Designing a nanobody against an ECF sigma factor

The target is the RNA polymerase sigma-24 subunit, ECF subfamily, from Actinomycetes.

Target sequence: MKVPAFPPDGSGFDAFVRQSAAGLLRLGNILTLDRAAAEDLAQETLIRVGLAWPRLRADGNPVGYAQRTMTNLFLNQRRRRRPVPIGTIPEIAREDTALAAVDSTATVRRILASLPPKQRAVIALRYVADLSDDEIGRLLDCAPATVRSQLSRGLSRLRATLTTEG

Starting binder, a nanobody numbered sequentially along its chain: QVQLQESGGGLVQAGGSLRLSCVASGRISSDTPMVWFRQAPGKERKFVAAIIFEIEIYAESVKGRFTISRDNAKNTVHLQMNSLKPEDTAVYYCHSERLGGFEAYWGKGTQVTVSS

The predicted pose of the binder on its target:
Amino acid sequence: MKVPAFPPDGSGFDAFVRQSAAGLLRLGNILTLDRAAAEDLAQETLIRVGLAWPRLRADGNPVGYAQRTMTNLFLNQRRRRRPVPIGTIPEIAREDTALAAVDSTATVRRILASLPPKQRAVIALRYVADLSDDEIGRLLDCAPATVRSQLSRGLSRLRATLTTEG
Amino acid sequence: QVQLQESGGGLVQAGGSLRLSCVASGRISSDTPMVWFRQAPGKERKFVAAIIFEIEIYAESVKGRFTISRDNAKNTVHLQMNSLKPEDTAVYYCHSERLGGFEAYWGKGTQVTVSS
Repeated sequence: MKVPAFPPDGSGFDAFVRQSAAGLLRLGNILTLDRAAAEDLAQETLIRVGLAWPRLRADGNPVGYAQRTMTNLFLNQRRRRRPVPIGTIPEIAREDTALAAVDSTATVRRILASLPPKQRAVIALRYVADLSDDEIGRLLDCAPATVRSQLSRGLSRLRATLTTEG
Repeated sequence: QVQLQESGGGLVQAGGSLRLSCVASGRISSDTPMVWFRQAPGKERKFVAAIIFEIEIYAESVKGRFTISRDNAKNTVHLQMNSLKPEDTAVYYCHSERLGGFEAYWGKGTQVTVSS
């Protein structure tokens, strides 16, 4: 992933990007389920971190700011419209006689894509970013109990869909 | 490009145990879901177990008897199968996919036969 060269003072920012870019891309991949969209999301996130860097390096939490920024960008996009998988194959025509429960339709990616965006975000923050319920709550401006509820619902749907098709 | 290869199948008496392995030939991250399916003759392929991140999910028919685990250093996923029953007889398939794309991978399968 390339870092924009435009920041006039790279004091510490280049090191932050080198240390954080892979983790942000992994988070973006789980949020968007599309590599190109995840790269765009990570790039936009890093641009915003770079613009705020003078404040963040002084007395901020740049990792937390980046995670919050990326997650909010994703959730705001989902409220306006649903992501459309790039390069969707007309699998409906090829599976016109196939059951939706066939293994090609029971992929983990499709199940994660079917979750409400906030539930997918909570799962990604917990299991990819290794954040606690309290940390996720502060990031999303909600109570830890709300985080636990969203996580429980998302995990229940994942388990139910997989086991029903098994 | 990722290739998956299952091993560890065979013939075993009811009540016995087997350990299946699935080795990935390409680099896959710990975020990559790994799933076991099985297909008995004349039947649809069915979900057995999955490890997604650190979350383990099991079909009800195998819960308590099967355990899925991942060794990221060796790019390997295991399925420990205990208390085997004749109903567990099937070809077992390893499956993986990249969550940030549309790439999905299947192994060739390994036969498990449980005799009564």

All structures and binding effects here are computed predictions; none is measured.

1. Q: What verdict would you give changing binder Ile55 to Leu, in CDR2? A: Favourable; predicted binding goes up. Ile touches target Tyr127 and Leu155, while Leu keeps only Leu155. The binder shifts: its Phe53 trades target Ile30 and Val128 for Leu155, and its Tyr58 backbone hydrogen-bonds to target Thr163. The benefit probably comes from this reseating. This design becomes the running best.

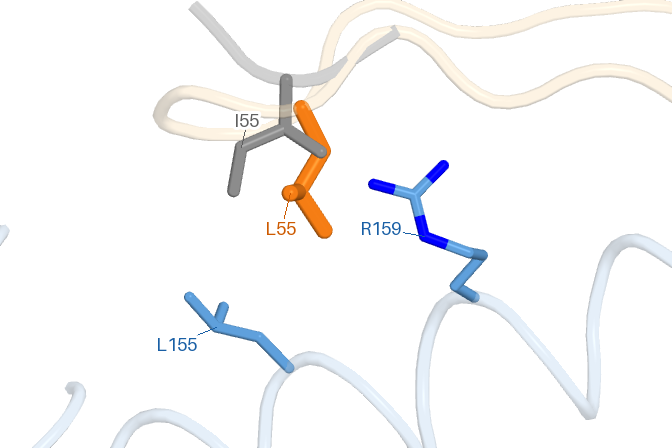
Ile55 to Leu near target Leu155 and Arg159, with the old binder laid onto the new pose (old side chain gray, new orange, target residues blue). Here and below, any dashes link polar atoms that lie close in one sampled model; the text goes by what most predictions agree on, which may be fewer bonds.

2. Q: Up, down or flat: how does Ile52 to Pro, in CDR2, affect binding? A: Down, by prediction. Pro keeps target Leu158 but loses Val108, and binder Glu97 loses its contact with target Ala106 and its hydrogen bond to the Thr107 backbone. Proline's rigid ring may distort the loop and unsettle its neighbours. Ile52 stays.

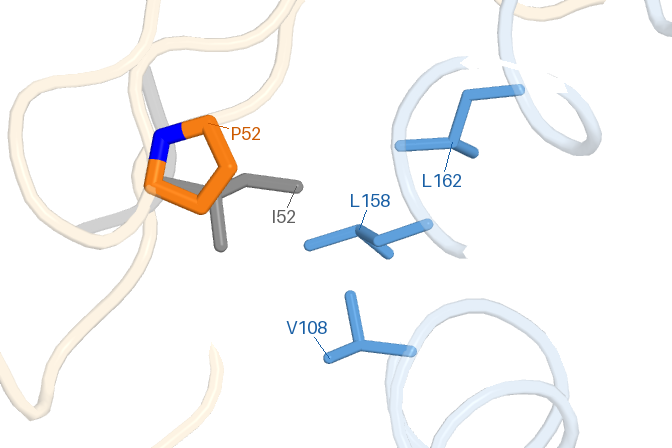
Ile52 to Pro near target Val108, Leu158 and Leu162.

3. Q: Do Glu54 to Asp in CDR2, with Phe102 to Leu and Ala104 to Asp in CDR3, strengthen binding? A: No, predicted binding gets weaker. The shorter Asp54 loses the hydrogen bond to target Tyr127. Leu102 leaves the target patch that Phe covers (Asn29, Leu33, Asp34 and Arg35), while position 104 remains peripheral. The lost contacts may contribute, but no change can be blamed alone, and none is kept.

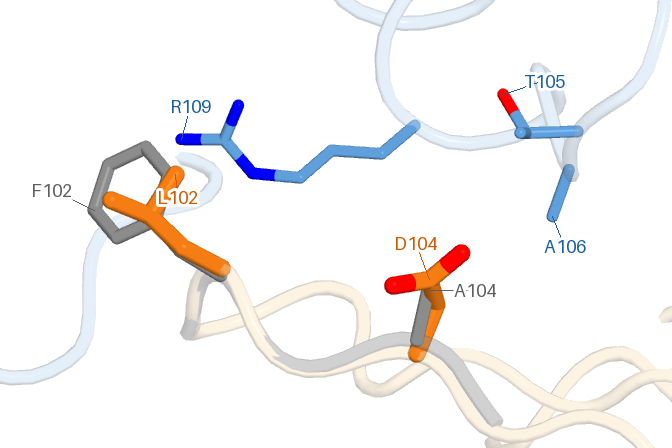
Phe102 to Leu and Ala104 to Asp near target Thr105, Ala106 and Arg109.

4. Q: Gain, loss or no change from Ile57 to Ala, in CDR2, with Phe102 to Leu? A: A predicted loss. Ala57 keeps target Leu162 but not Arg159, and Leu102 makes no lasting contact. The binder moves, and its Glu97 loses the hydrogen bond to target Thr107. The two smaller side chains together may seat it less well. The running best stands.

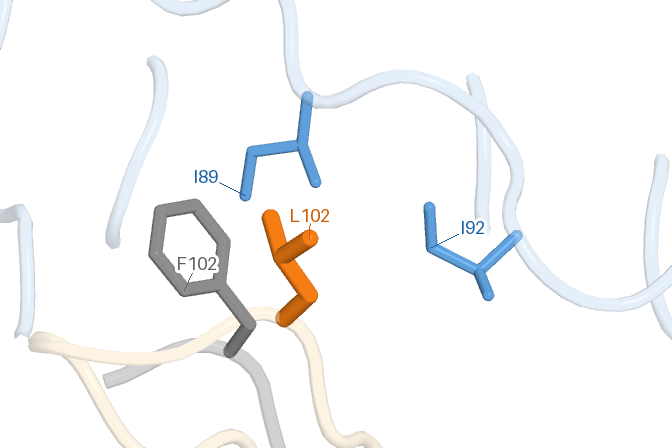
Phe102 to Leu near target Ile89 and Ile92.

5. Q: Is it true, as my colleague thinks, that Arg98 to Val, Gly100 to Val and Glu103 to Lys, all in CDR3, give poorer binding than the running best? A: Yes, predicted binding is far poorer. Backbone hydrogen bonds from position 98 to target Arg109 and from 100 to target Asn29 disappear, and Val100 rests against target Arg35 instead. Lys103 loses a faint contact with target Arg109. Branched valines may restrict the loop's shape, though these effects cannot be separated. All three are dropped.

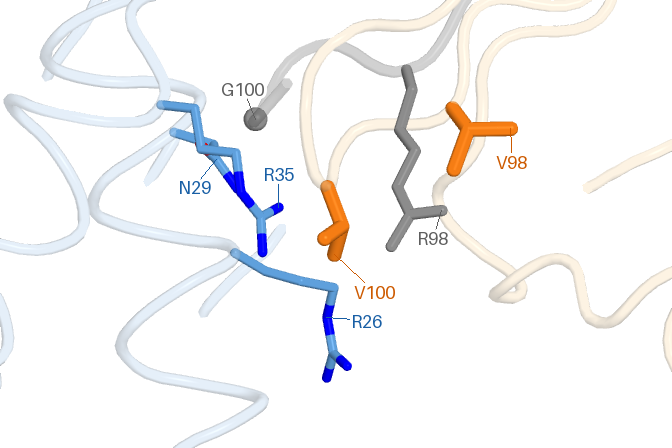
Gly100 to Val and Arg98 to Val near target Arg26, Asn29 and Arg35.

6. Q: Do His95 to Tyr and Phe102 to Asn, in CDR3, reduce affinity? A: No, predicted affinity seems steady. Tyr95 grazes target Thr107, where His has no stable partner, and Asn102 leaves the patch around target Leu33. The binder resettles, bringing its Lys46 against target Gly166 and its Leu99 against target Arg109. These contacts may compensate, so losing the patch is not always costly. The running best is unchanged.

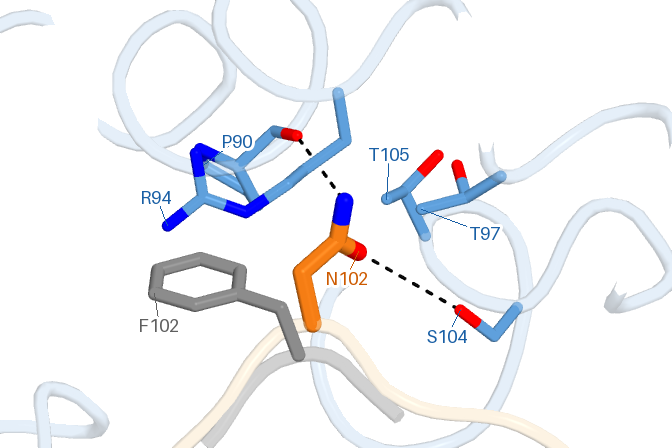
Phe102 to Asn near target Pro90, Arg94, Thr97, Ser104 and Thr105.

7. Q: What verdict would you give Pro33 to Ala, in CDR1, with Ile57 to Ala? A: Favourable; modelled binding goes up. Ala33 still meets target Val108, and Ala57 holds both target Arg159 and Leu162. Binder Leu55 moves from target Leu155 to Leu158. The contacts do not explain the gain, but comparison with design 4 shows that Ala57 fares differently in different company. Both changes join the running best.

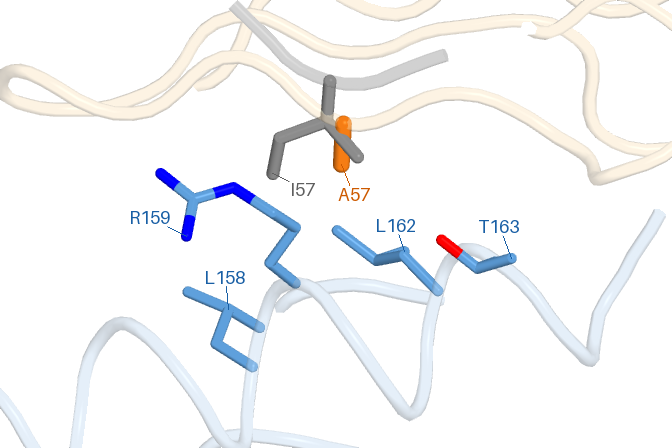
Ile57 to Ala near target Leu158, Arg159, Leu162 and Thr163.

8. Q: Up, down or flat: how do Gly100 to Ala, Phe102 to Leu and Ala104 to Asp affect binding? A: Up, by prediction. Ala100 keeps the backbone hydrogen bond to target Asn29 and adds contact with Arg26 and Val128. Leu102 covers the patch around target Leu33, and its backbone bonds to target Arg109. Asp104 newly brushes target Thr105 and Arg109, while binder Phe53 gains target Leu155 and Leu158. The added methyl at 100 may steady the loop, since Leu102 misses the patch in designs 3 and 4, but it is not tested alone. All three are carried forward.

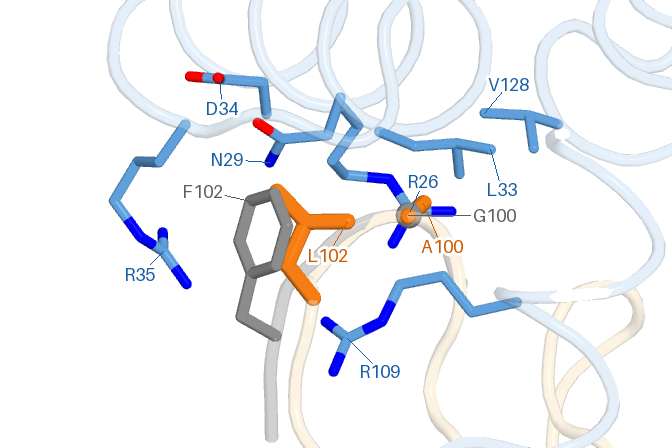
Phe102 to Leu and Gly100 to Ala near target Arg26, Asn29, Leu33, Asp34, Arg35, Arg109 and Val128.

9. Q: Do Phe53 to Gly in CDR2, with Leu99 to Ser and Leu102 to Tyr in CDR3, strengthen binding? A: No, predicted binding gets far weaker. No reliable placement of the binder emerges, so its new contacts are unknown. In the running best, Phe53 lies against target Ile123, Tyr127, Leu155 and Leu158, and Leu99 against target Val108, Arg109 and Leu112. Removing both side chains plausibly takes away hydrophobic anchors. Nothing is kept.

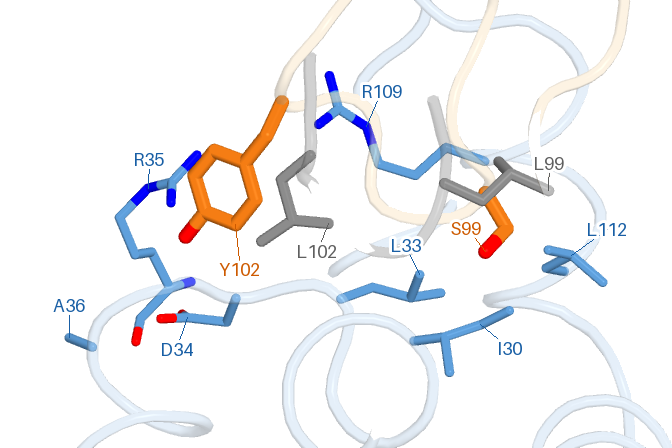
Leu102 to Tyr and Leu99 to Ser, laid onto the earlier pose, near target Ile30, Leu33, Arg35, Arg109 and Leu112.

10. Q: Gain, loss or no change from Glu54 to Val, Leu99 to Lys and Asp104 to Asn? A: A large predicted loss. Val54 still touches target Tyr127, but its side chain cannot hydrogen-bond. Lys99 leaves the largely hydrophobic site that Leu fills and sits near target Arg35, where the like charges probably repel. Asn104 only skims target Ala106. The running best stands.

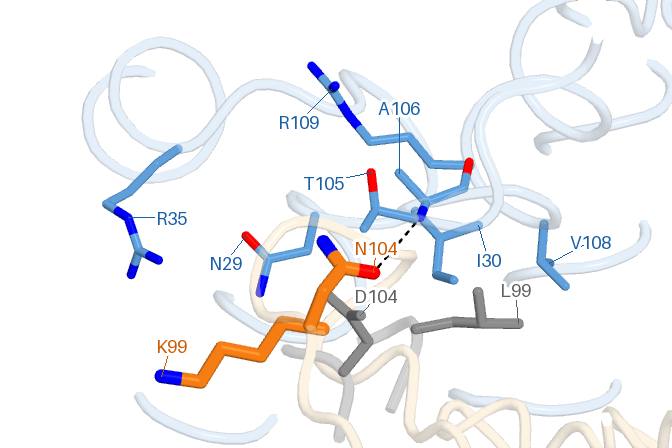
Leu99 to Lys and Asp104 to Asn near target Arg35, Thr105, Ala106, Val108 and Arg109.

11. Q: My colleague thinks Asp104 to Ser gives poorer binding than the running best; do you agree? A: No, computed binding is comparable. Ser gives up glancing contacts with target Thr105 and Arg109, which suggests that the negative charge contributes little at this edge. Asp104 stays.

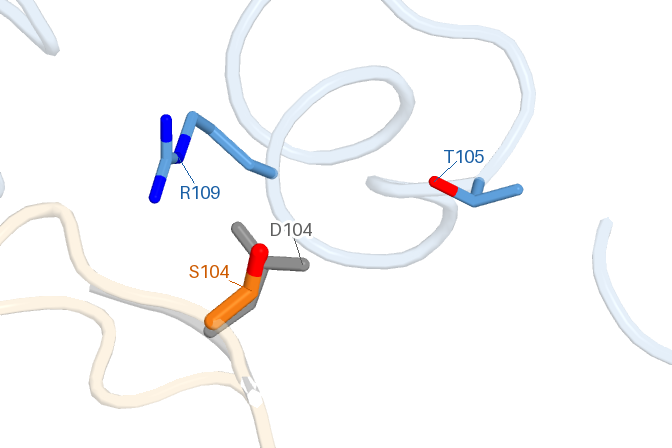
Asp104 to Ser near target Thr105 and Arg109.

12. Q: Do Ala33 to Gly, Phe53 to Val and Leu102 to Ile reduce affinity? A: Yes, predicted affinity falls sharply. Gly33 loses target Val108. Val53 reaches only target Tyr127, and Ile102 leaves the patch around target Leu33 to lie against Arg109. Each CDR gives up packing, so the cost may be shared. All three are discarded.

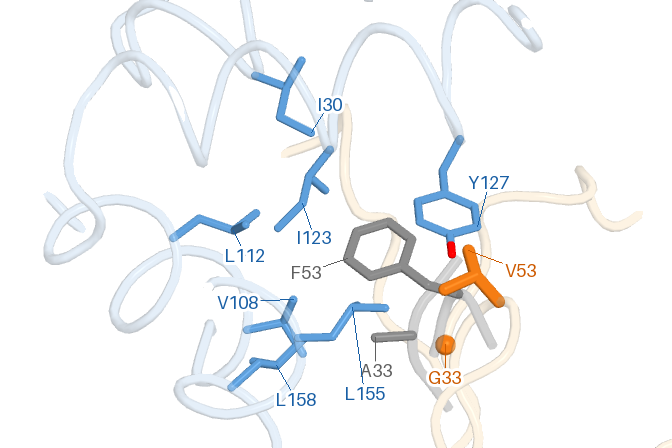
Phe53 to Val and Ala33 to Gly near target Val108, Ile123, Tyr127, Leu155 and Leu158.

13. Q: What verdict would you give Glu56 to Ser, in CDR2, with Leu102 to Met? A: Unfavourable; predicted binding goes down. Position 56 loses its backbone hydrogen bond to target Arg159. Met102 keeps target Asn29, Leu33 and Asp34, but loses Arg35 and the backbone bond to Arg109. The new side chains probably alter how the backbone sits. Neither is kept.

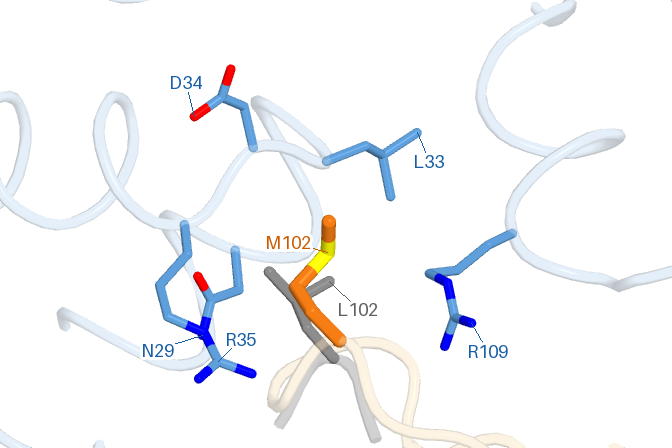
Leu102 to Met near target Asn29, Leu33, Asp34, Arg35 and Arg109.

14. Q: Up, down or flat: how do Glu54 to Leu and Ala100 to Phe affect binding? A: Far down, by prediction. Leu54 loses the hydrogen bond to target Tyr127. Phe100 touches target Leu25, Arg26 and Asn29, but gives up Val128 and the backbone bond to Asn29. Binder Phe53 also leaves target Leu155 and Leu158. Bulk at 100 and lost polarity at 54 could both contribute. The running best stands.

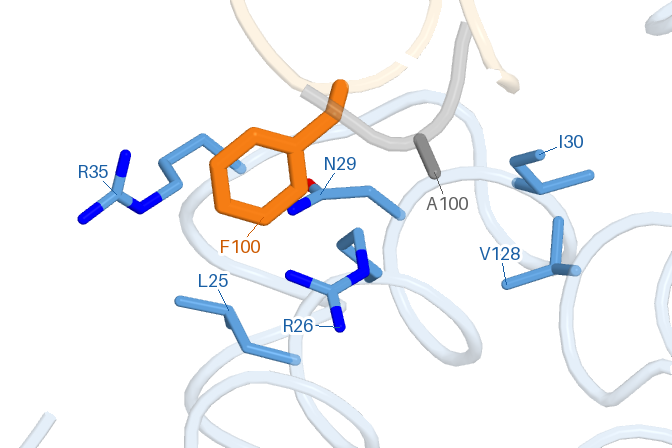
Ala100 to Phe near target Leu25, Arg26, Asn29 and Val128.

15. Q: Does Glu54 to Asp strengthen binding? A: No, predicted binding stays about the same. Asp no longer reaches target Leu155, but still rests against and hydrogen-bonds to Tyr127. Either acid seems adequate when that bond survives, which it does not in design 3. Glu54 stays.

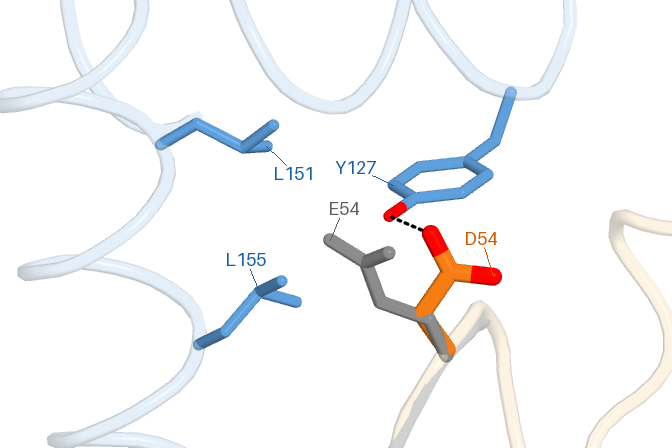
Glu54 to Asp near target Tyr127, Leu151 and Leu155.

16. Q: Gain, loss or no change from Ala33 to Met, with Phe53 to Ile and Tyr58 to Ser in CDR2? A: A large predicted loss. Met33 extends beyond target Val108 to Thr107 and Ile111, but Ile53 keeps only target Tyr127, and Ser58 loses the backbone bond to target Thr163. The binder shifts, and its Glu54 parts from target Tyr127. As with Val, Ile at 53 may lack the ring's reach. None is kept.

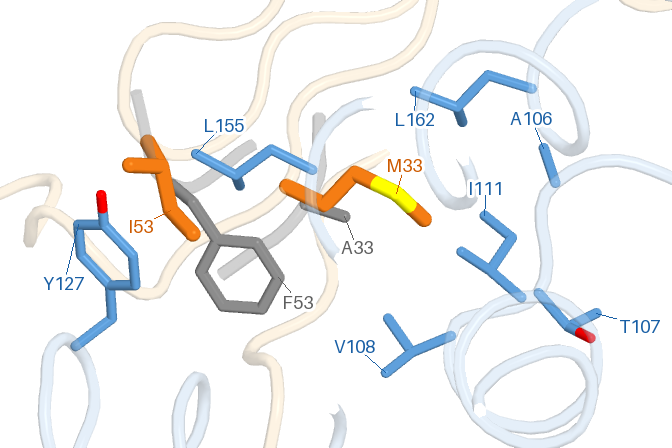
Phe53 to Ile and Ala33 to Met near target Thr107, Val108, Ile111, Tyr127 and Leu155.

17. Q: Is it true, as my colleague thinks, that Ser30 to Val, in CDR1, with His95 to Leu gives poorer binding than the running best? A: No, modelled binding is comparable. Val30 replaces a hydrogen bond to the target's Tyr127 backbone with packing on that residue. Leu95 loses a bond to the target's Thr105 backbone and just grazes Ala106. New contacts, binder Asp31 with target Val128 and binder Phe53 with target Ile30, may offset the losses. Neither change is adopted.

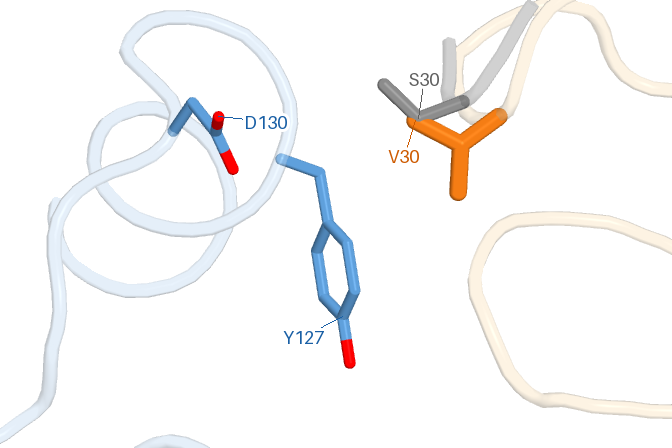
Ser30 to Val near target Tyr127 and Asp130.

The best overall is design 8, predicted to bind far better than the start, with a confidently modelled interface. It carries Pro33 to Ala, Ile55 to Leu, Ile57 to Ala, Gly100 to Ala, Phe102 to Leu and Ala104 to Asp.

Final sequence: QVQLQESGGGLVQAGGSLRLSCVASGRISSDTAMVWFRQAPGKERKFVAAIIFELEAYAESVKGRFTISRDNAKNTVHLQMNSLKPEDTAVYYCHSERLAGLEDYWGKGTQVTVSS

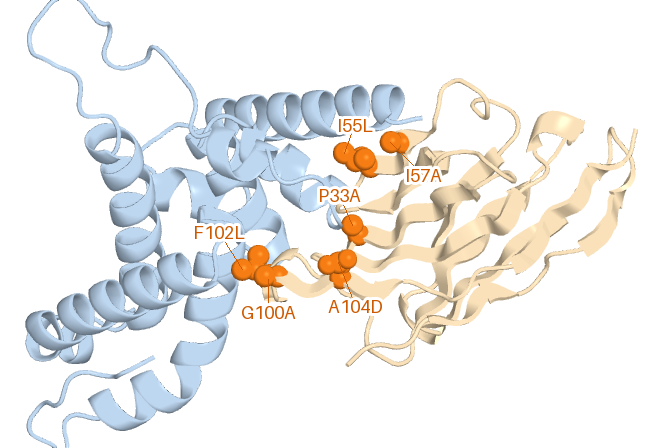
The whole final complex, with the target pale blue, the binder pale orange and side chains that differ from the start as orange spheres.

What does this target want? In CDR2, the predictions favour hydrophobic packing against its helices: Phe53 across target Ile123, Tyr127, Leu155 and Leu158, with Leu55 alongside. Glu or Asp at 54 supplies a hydrogen bond to target Tyr127. Alanine suffices at both binder 33 and 57, facing target Val108 and Leu162 respectively.

In CDR3, they favour Leu99 against target Val108 and Leu112, and a small Ala100 paired with Leu102 on the patch around target Leu33. Three binder residues are never varied but also carry the modelled interface: Glu97 bonds to the target backbone from Thr107 to Arg109, Asp31 forms a salt bridge with target Arg26, and framework Phe47 lies against target Leu162. Binder positions 30, 95 and 104 appear tolerant.

The predictions disfavour proline at binder 52. They also go against designs with smaller side chains at 53, polar or positive ones at 99, bulky ones at 100 or nonpolar ones at 54, although those changes appear only in combinations, so their individual costs remain uncertain.